# Fitting a helical minibinder to a bacterial monooxygenase

A binder approaching this monooxygenase from Pseudomonadota faced a helical surface on which methionine and aromatic side chains lay among charged and polar ones. The chemical problem was to cover the nonpolar patches without leaving their polar neighbors short of partners. Structures and outcomes alike were computed, not measured, with the effect of each mutation inferred from a model of the complex.

Target sequence: MFIAIVQIPMPGQRTKEQAISGAMNTAPQYLGMKGLLRKDYLNSDEGGGGIYQWESRAAAEAWYNDDWWQMMESRYGVRPTLTFYDSFFTVDNLAGTCLIDGEPVKSGS

Starting minibinder, 76 residues: SEKEKKLEILEDGIRELERLAEENGVPEQFAIEFAADLKSLYDFIKGDLVDVTVEEVREQRRKSLSGLRKFIERKR

Here is the predicted structure of the unmutated complex.
Amino acid sequence: MFIAIVQIPMPGQRTKEQAISGAMNTAPQYLGMKGLLRKDYLNSDEGGGGIYQWESRAAAEAWYNDDWWQMMESRYGVRPTLTFYDSFFTVDNLAGTCLIDGEPVKSGS
Amino acid sequence: SEKEKKLEILEDGIRELERLAEENGVPEQFAIEFAADLKSLYDFIKGDLVDVTVEEVREQRRKSLSGLRKFIERKR
Repeated sequence: MFIAIVQIPMPGQRTKEQAISGAMNTAPQYLGMKGLLRKDYLNSDEGGGGIYQWESRAAAEAWYNDDWWQMMESRYGVRPTLTFYDSFFTVDNLAGTCLIDGEPVKSGS
Repeated sequence: SEKEKKLEILEDGIRELERLAEENGVPEQFAIEFAADLKSLYDFIKGDLVDVTVEEVREQRRKSLSGLRKFIERKR
């Protein structure tokens, strides 16, 4: 599994309701997006961002292209940070299992 | 009313933003990102969840459209 972390350094406070509303207006494009397994919208006093779980580096790089960088800089007036991680192992307590490269560990369950 | 004026400014801004994006071949997924702040503010004003001035609404409209225009100019 491939993880991208985006940080947008825009100090300021948004209420929970404002953050949810903003997310709901963009979420439809991420629902069913090819190669995207999960996106967590991030909020803090130091800025916003997202944690993206991708099937592969190729899927992530297809999204974070030059147009994406130009859109982000134009929309926010700042250049975000983008950091990639390989995630080879996951503890998923919601599913009650561990994942190896995004796949449940085979235990006969 | 003042509420109706705020909502009209935002509706006009959203329509202008969407038209400008379509005319300039901006990918739909990015047009959605540019419009998000206007749509969010519209929803909050309509639901009486925020207390902002008409001038603050106009500023958000200007800011969102400016962002899209900068994106379009960089593509040229």

The binder met the target through its second and third helices. Each mutant was built from the best design so far, called the parent, and compared with it. All mutations refer to the binder.

## The surface around target W63 and M71

The first mutant combined Q29S and F71Y. Binder Q29 had packed against target Q29 and W63, while binder F71 lay against target D67, Q70 and M71 and made a backbone hydrogen bond with target S74. With both mutations in place, the target was predicted to be engaged far better, and this mutant became the parent. Both positions kept their partners, and the tyrosine added a hydrogen bond to target D67. A hydroxyl on an already fitting ring plausibly suited this partly polar site, although the serine may have shared the credit.

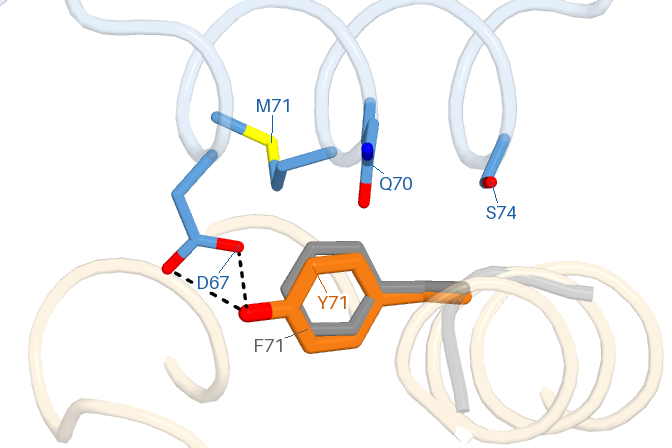
F71Y beside target D67, Q70, M71 and S74, with the old side chain gray, the new one orange and the target's residues blue. Here and below, any dashes link polar atoms that lie close in one sampled model; a bond that most other predictions lack is treated as absent in the text.

F30M and I32V came next. Binder F30 had rested on target W63, D67, W68 and M71, and binder I32 on target T26 and Q29. With the pair applied, predicted binding was reduced, and the parent stayed. The valine kept both neighbors, but the methionine no longer reached target W68. Trading a rigid ring for a flexible chain, shortening the isoleucine, or both may have made the packing less snug.

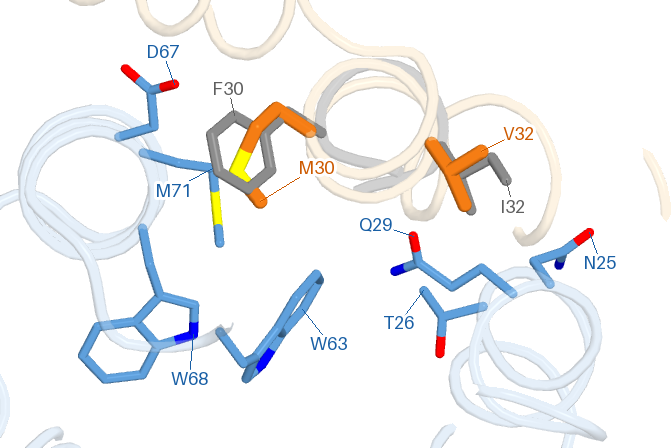
F30M and I32V with target T26, Q29, W63, D67, W68 and M71.

F34L was paired with K70N. Binder F34 had packed against target M71, S74 and R75, whereas binder K70 only grazed target S74. The mutant's modelled grip was far looser than before, and it was set aside. No reliable binding arrangement emerged, so there were no new contacts to inspect. The phenylalanine's broader contact made its loss the likelier cause, though the two mutations were not separated.

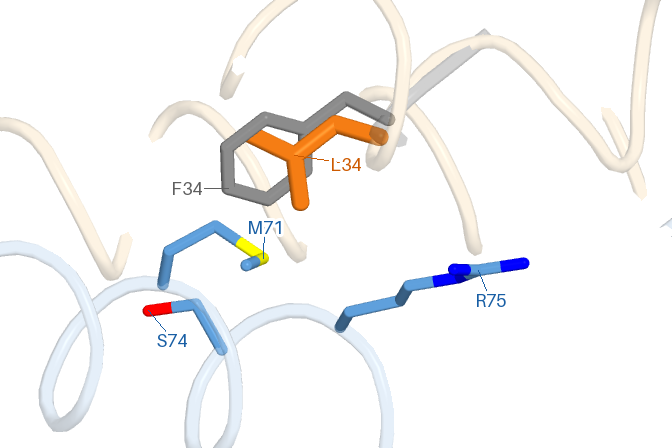
F34L near target M71, S74 and R75.

Y71S, made alone, removed the ring that had lain against target D67, Q70 and M71 and the hydroxyl it had offered to D67. The computed verdict was far worse, and the tyrosine was retained. Again the model could not place the binder with confidence. Serine also carries a hydroxyl, but presumably lacked the reach and the packing surface of an aromatic side chain.

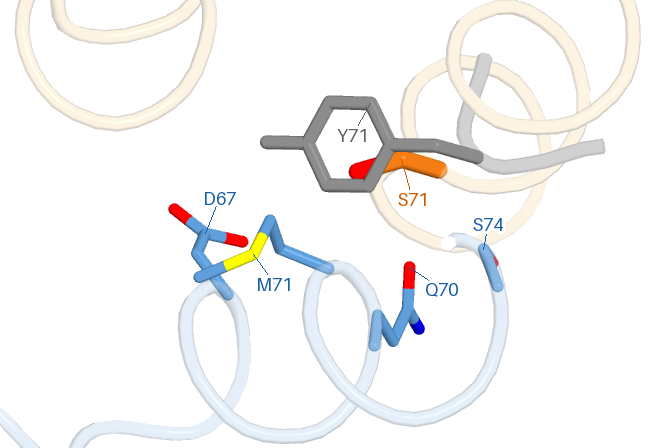
Y71S with target D67, Q70, M71 and S74.

## The neighborhood of target R75

Another mutant combined S29Q with E33M. Binder S29 had touched target Q29 and W63. Binder E33 had packed on target T26, Q29 and M71, hydrogen-bonded to target Q29 and Y30, and met target R75 through both a salt bridge and a backbone hydrogen bond. The mutant was predicted to hold the target about as firmly, so the parent was unchanged. The glutamine touched the same residues as the serine. The methionine gave up the glutamate's side-chain polar bonds, but kept the backbone bond and added packing on target Y76. Nonpolar contact may have offset the lost charge pair.

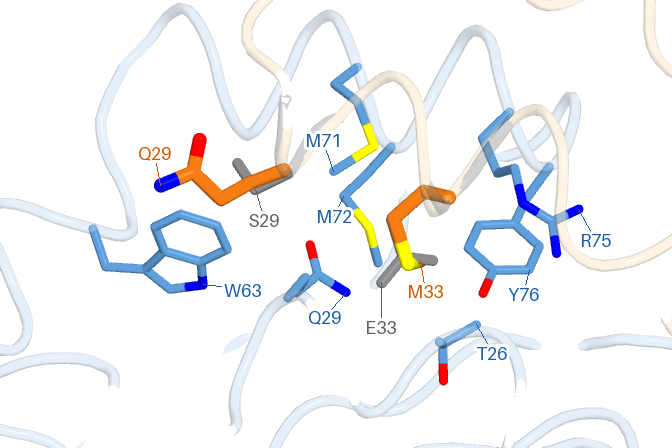
S29Q and E33M among target T26, Q29, W63, M71, R75 and Y76.

G67A added a methyl group in the third helix, where the glycine had only brushed target S74. With alanine in place, the target was predicted to be engaged better, and this mutant became the parent. The alanine lightly touched target S74 and R75. Elsewhere, binder I32 reached target P28, binder S40 bonded to target N25, and binder E33 switched a hydrogen bond from target Y30 to Y76. Alanine favors a helix more than glycine does, so the gain may have come from a steadier backbone more than from direct contact.

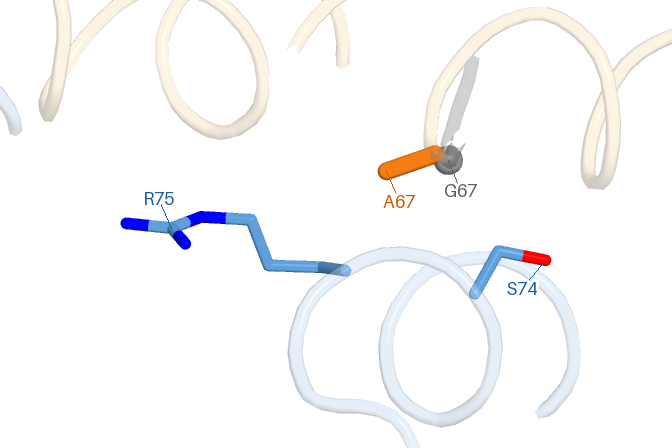
G67A next to target S74 and R75.

## The start of the second helix

S29H and F30Y altered the serine beside target Q29 and W63 and the phenylalanine on target W63, D67, W68 and M71. Predicted binding was roughly maintained, and neither mutation was carried forward. The histidine kept the serine's neighbors and bonded to the backbone of target Q29. The tyrosine still packed on target D67 and M71, but exchanged packing on both tryptophans for a hydrogen bond to the backbone of target W68. These gains and losses may have balanced.

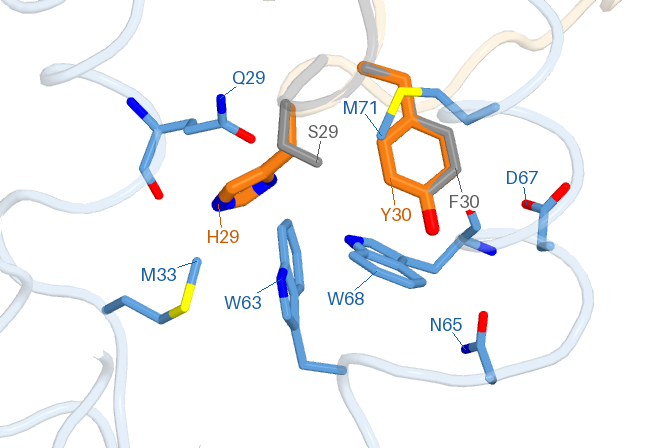
S29H and F30Y with target Q29, W63, D67, W68 and M71.

I32H was combined with F34W. Binder I32 had packed on target T26, P28 and Q29, and binder F34 on target M71, S74 and R75. The computed grip was far looser than the parent's, and the mutant was dropped. It yielded no trustworthy complex. Tryptophan may have been too bulky for its site, or histidine too polar to stand in for isoleucine.

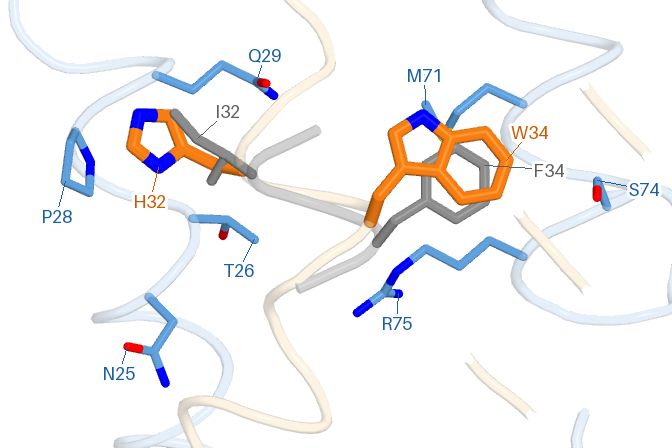
I32H and F34W with target T26, P28, Q29, M71, S74 and R75.

I32N and F34Q replaced the same two side chains, with the same contacts, by amides. The prediction was far worse, and the parent stood. Here too the binder found no dependable position. Amides are costly to strip of water and probably substituted poorly for hydrocarbon packing, although the damage could not be assigned to either position.

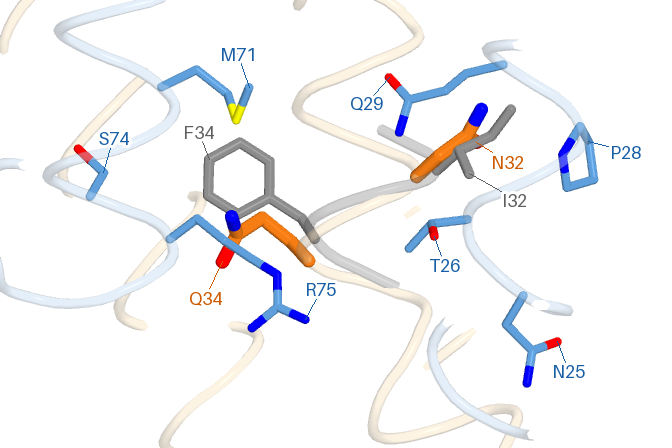
I32N and F34Q, laid onto the parent's pose, with target T26, P28, Q29, M71, S74 and R75.

## The middle of the second helix and its preceding loop

D37L replaced an aspartate that had formed a salt bridge with target R75. With leucine there, the binder was predicted to hold the target less firmly, so the aspartate stayed. The leucine made only glancing contact with the arginine. The salt bridge from binder E33 to target R75 also disappeared, as did the backbone bond between binder Y71 and target S74. The aspartate probably helped position the arginine for its other partners while balancing its charge.

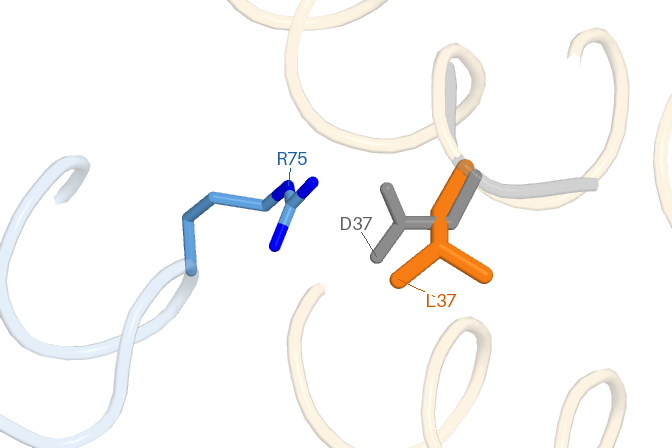
D37L beside target R75.

E33M returned, now with F34Y. The glutamate had packed on target T26, Q29 and M71, bonded to target Q29 and Y76 and paired with target R75, while the phenylalanine lay on target M71, S74 and R75. The target was predicted to be engaged worse than by the parent, which was kept. The methionine packed broadly but could form no salt bridge. The tyrosine bonded to target S74 and the backbone of target M71, while binder Y71 lost its backbone bond to target S74. Since an earlier mutant had tolerated E33M, suspicion fell on the added hydroxyl, though that comparison involved other differences.

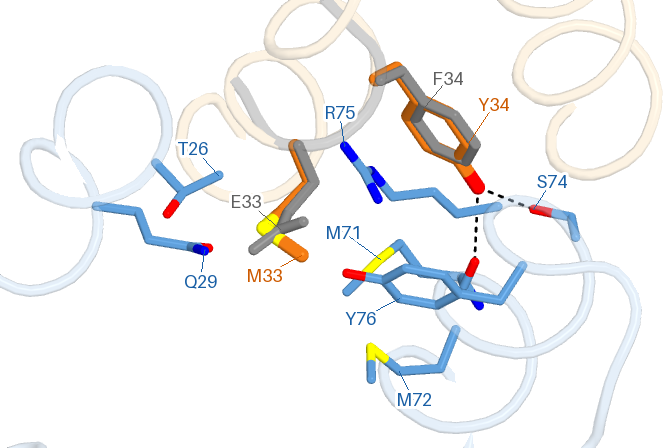
E33M and F34Y with target T26, Q29, M71, S74, R75 and Y76.

F34L was next joined to Y71F. The two rings had shared target M71, with binder F34 also touching target S74 and R75 and binder Y71 touching target D67, Q70 and S74. Binding was predicted to be greatly reduced, and the mutant was discarded. No convincing complex formed in the model. The starting design had docked with phenylalanine at position 71, and both mutants containing F34L had now failed to dock, so the leucine was the stronger suspect.

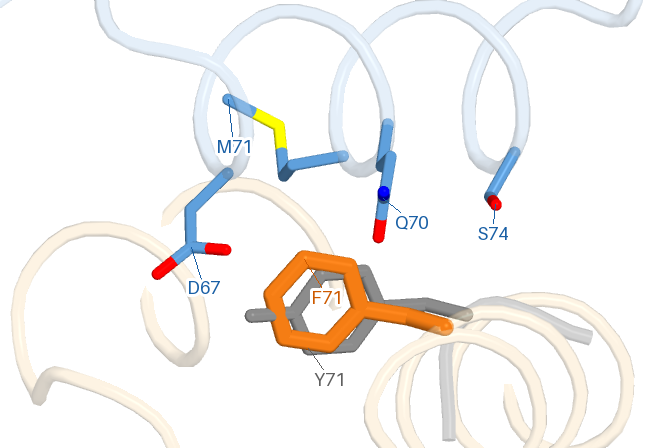
The Y71F mutation with target D67, Q70, M71 and S74.

P27G and E33Q changed a loop proline that had grazed target D67 and the glutamate that had paired with target R75 and touched target T26, Q29, M71 and Y76. The modelled grip was far looser, and the parent remained. The glycine made no lasting contact. The glutamine hydrogen-bonded to target Y30 and R75 but lost the salt bridge and the packing on target T26. Methionine had once forfeited that bridge without evident cost, so its loss alone hardly explained the result. Glycine may also have slackened the loop.

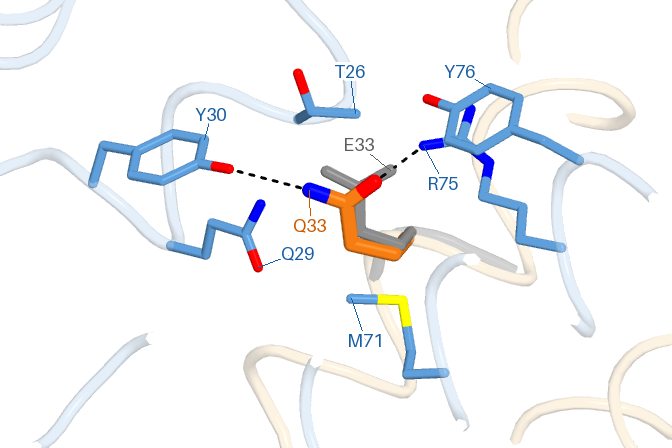
E33Q among target T26, Q29, Y30, M71, R75 and Y76.

E33F replaced the same glutamate, together with K70R at the lysine that had skimmed target S74. The computed outcome was worse, and neither was adopted. The phenylalanine packed on target T26, Q29, Y30, W63, M71 and R75, and the arginine bonded to the backbone of target S74. These added contacts did not account for the decline. A rigid ring may have fitted less comfortably than the flexible glutamate or methionine.

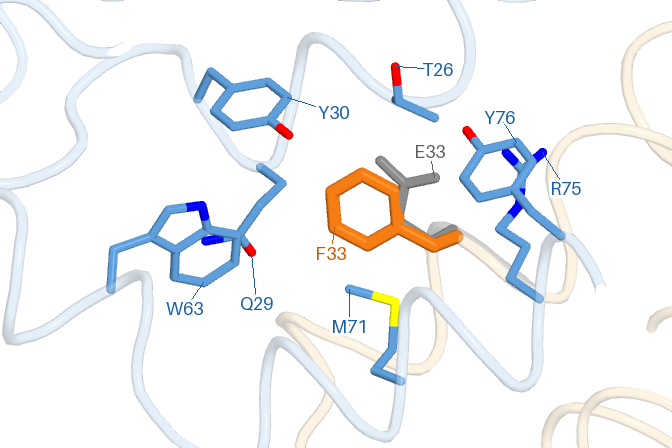
E33F with target T26, Q29, Y30, W63, M71 and R75.

## The edges of the interface

P27I and F44L lay at opposite ends of the site. Binder P27 had barely reached target D67, and binder F44 had packed on target E17, Q18 and S21. This mutant was predicted to hold the target more firmly and became the parent. The isoleucine had no persistent target contact, and the leucine kept the ring's neighbors. Binder D43 replaced binder S40 as the hydrogen-bond partner of target N25, and binder E33 gained packing on target R75 while losing its bond to target Y76. Either mutation may have let the helix settle slightly differently, but the contacts gave no clear explanation.

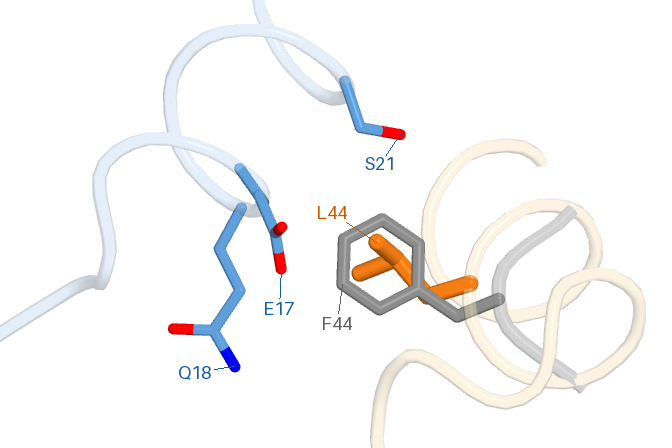
F44L against target E17, Q18 and S21.

D43E lengthened the aspartate bonded to target N25, while R74A removed an arginine paired with target E73. The target was predicted to be engaged about as well as before, so the parent was retained. The glutamate bonded to both target S21 and N25, and the alanine just brushed target Q70. The added bond may have compensated for the lost salt bridge, or both may have mattered little at an exposed edge.

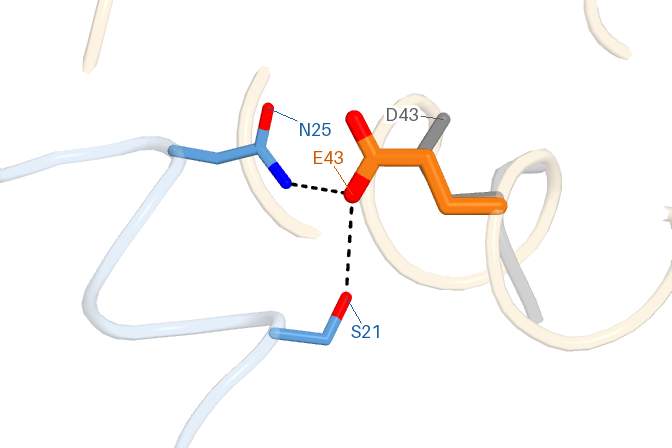
D43E with target S21 and N25.

A67L and R74W enlarged the alanine that had lightly touched target S74 and R75 and replaced the arginine paired with target E73. Predicted binding was reduced, and the parent stayed. The leucine gained no new partner. The tryptophan packed on target D67 and Q70 and bonded to Q70, but the salt bridge from binder K75 to target D67 was lost along with the arginine's. The bulky ring may have intruded on a patch better served by charged partners, though the leucine could have contributed.

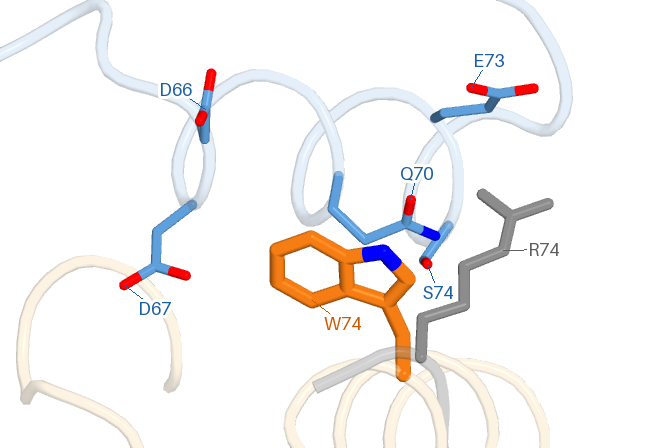
R74W near target D67, Q70, E73 and S74.

## What the target asks of a binder

The best design carried P27I, Q29S, F44L, G67A and F71Y. It was predicted to bind far better than the starting design, with a confidently modelled interface.

Final sequence: SEKEKKLEILEDGIRELERLAEENGVIESFAIEFAADLKSLYDLIKGDLVDVTVEEVREQRRKSLSALRKYIERKR

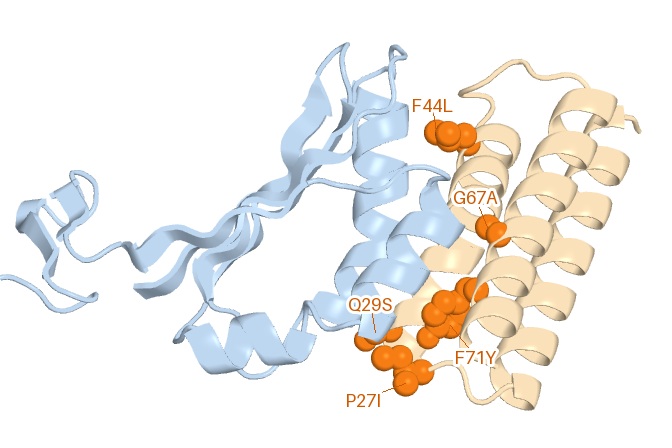
The final complex, with the target pale blue, the binder pale orange and the side chains that differ from the start as orange spheres.

The predictions favored aromatic side chains at binder positions 30, 34 and 71, gathered around target M71. Position 30 accepted phenylalanine or tyrosine. Every mutant that replaced F34 fared worse, although each carried another mutation. Position 71 needed its ring, and the best design had tyrosine there even though its hydrogen bond to target D67 was absent from the final model. Isoleucine at binder position 32 was never bettered against target T26 and Q29.

Around this core, the predictions favored aspartate at binder position 37 and glutamate at 33, both facing target R75, with methionine a possible substitute at 33. They also favored alanine over glycine at binder position 67, and I27 together with L44. Binder position 29 appeared permissive, and the rim was served by polar pairs: binder D43 with target N25, binder R74 with target E73, and binder K75 with target D67. The changes to avoid were shrinking the ring at 71, making position 37 nonpolar and, less certainly, replacing F34, putting glycine in the loop or adding bulky rings at 33 or 74.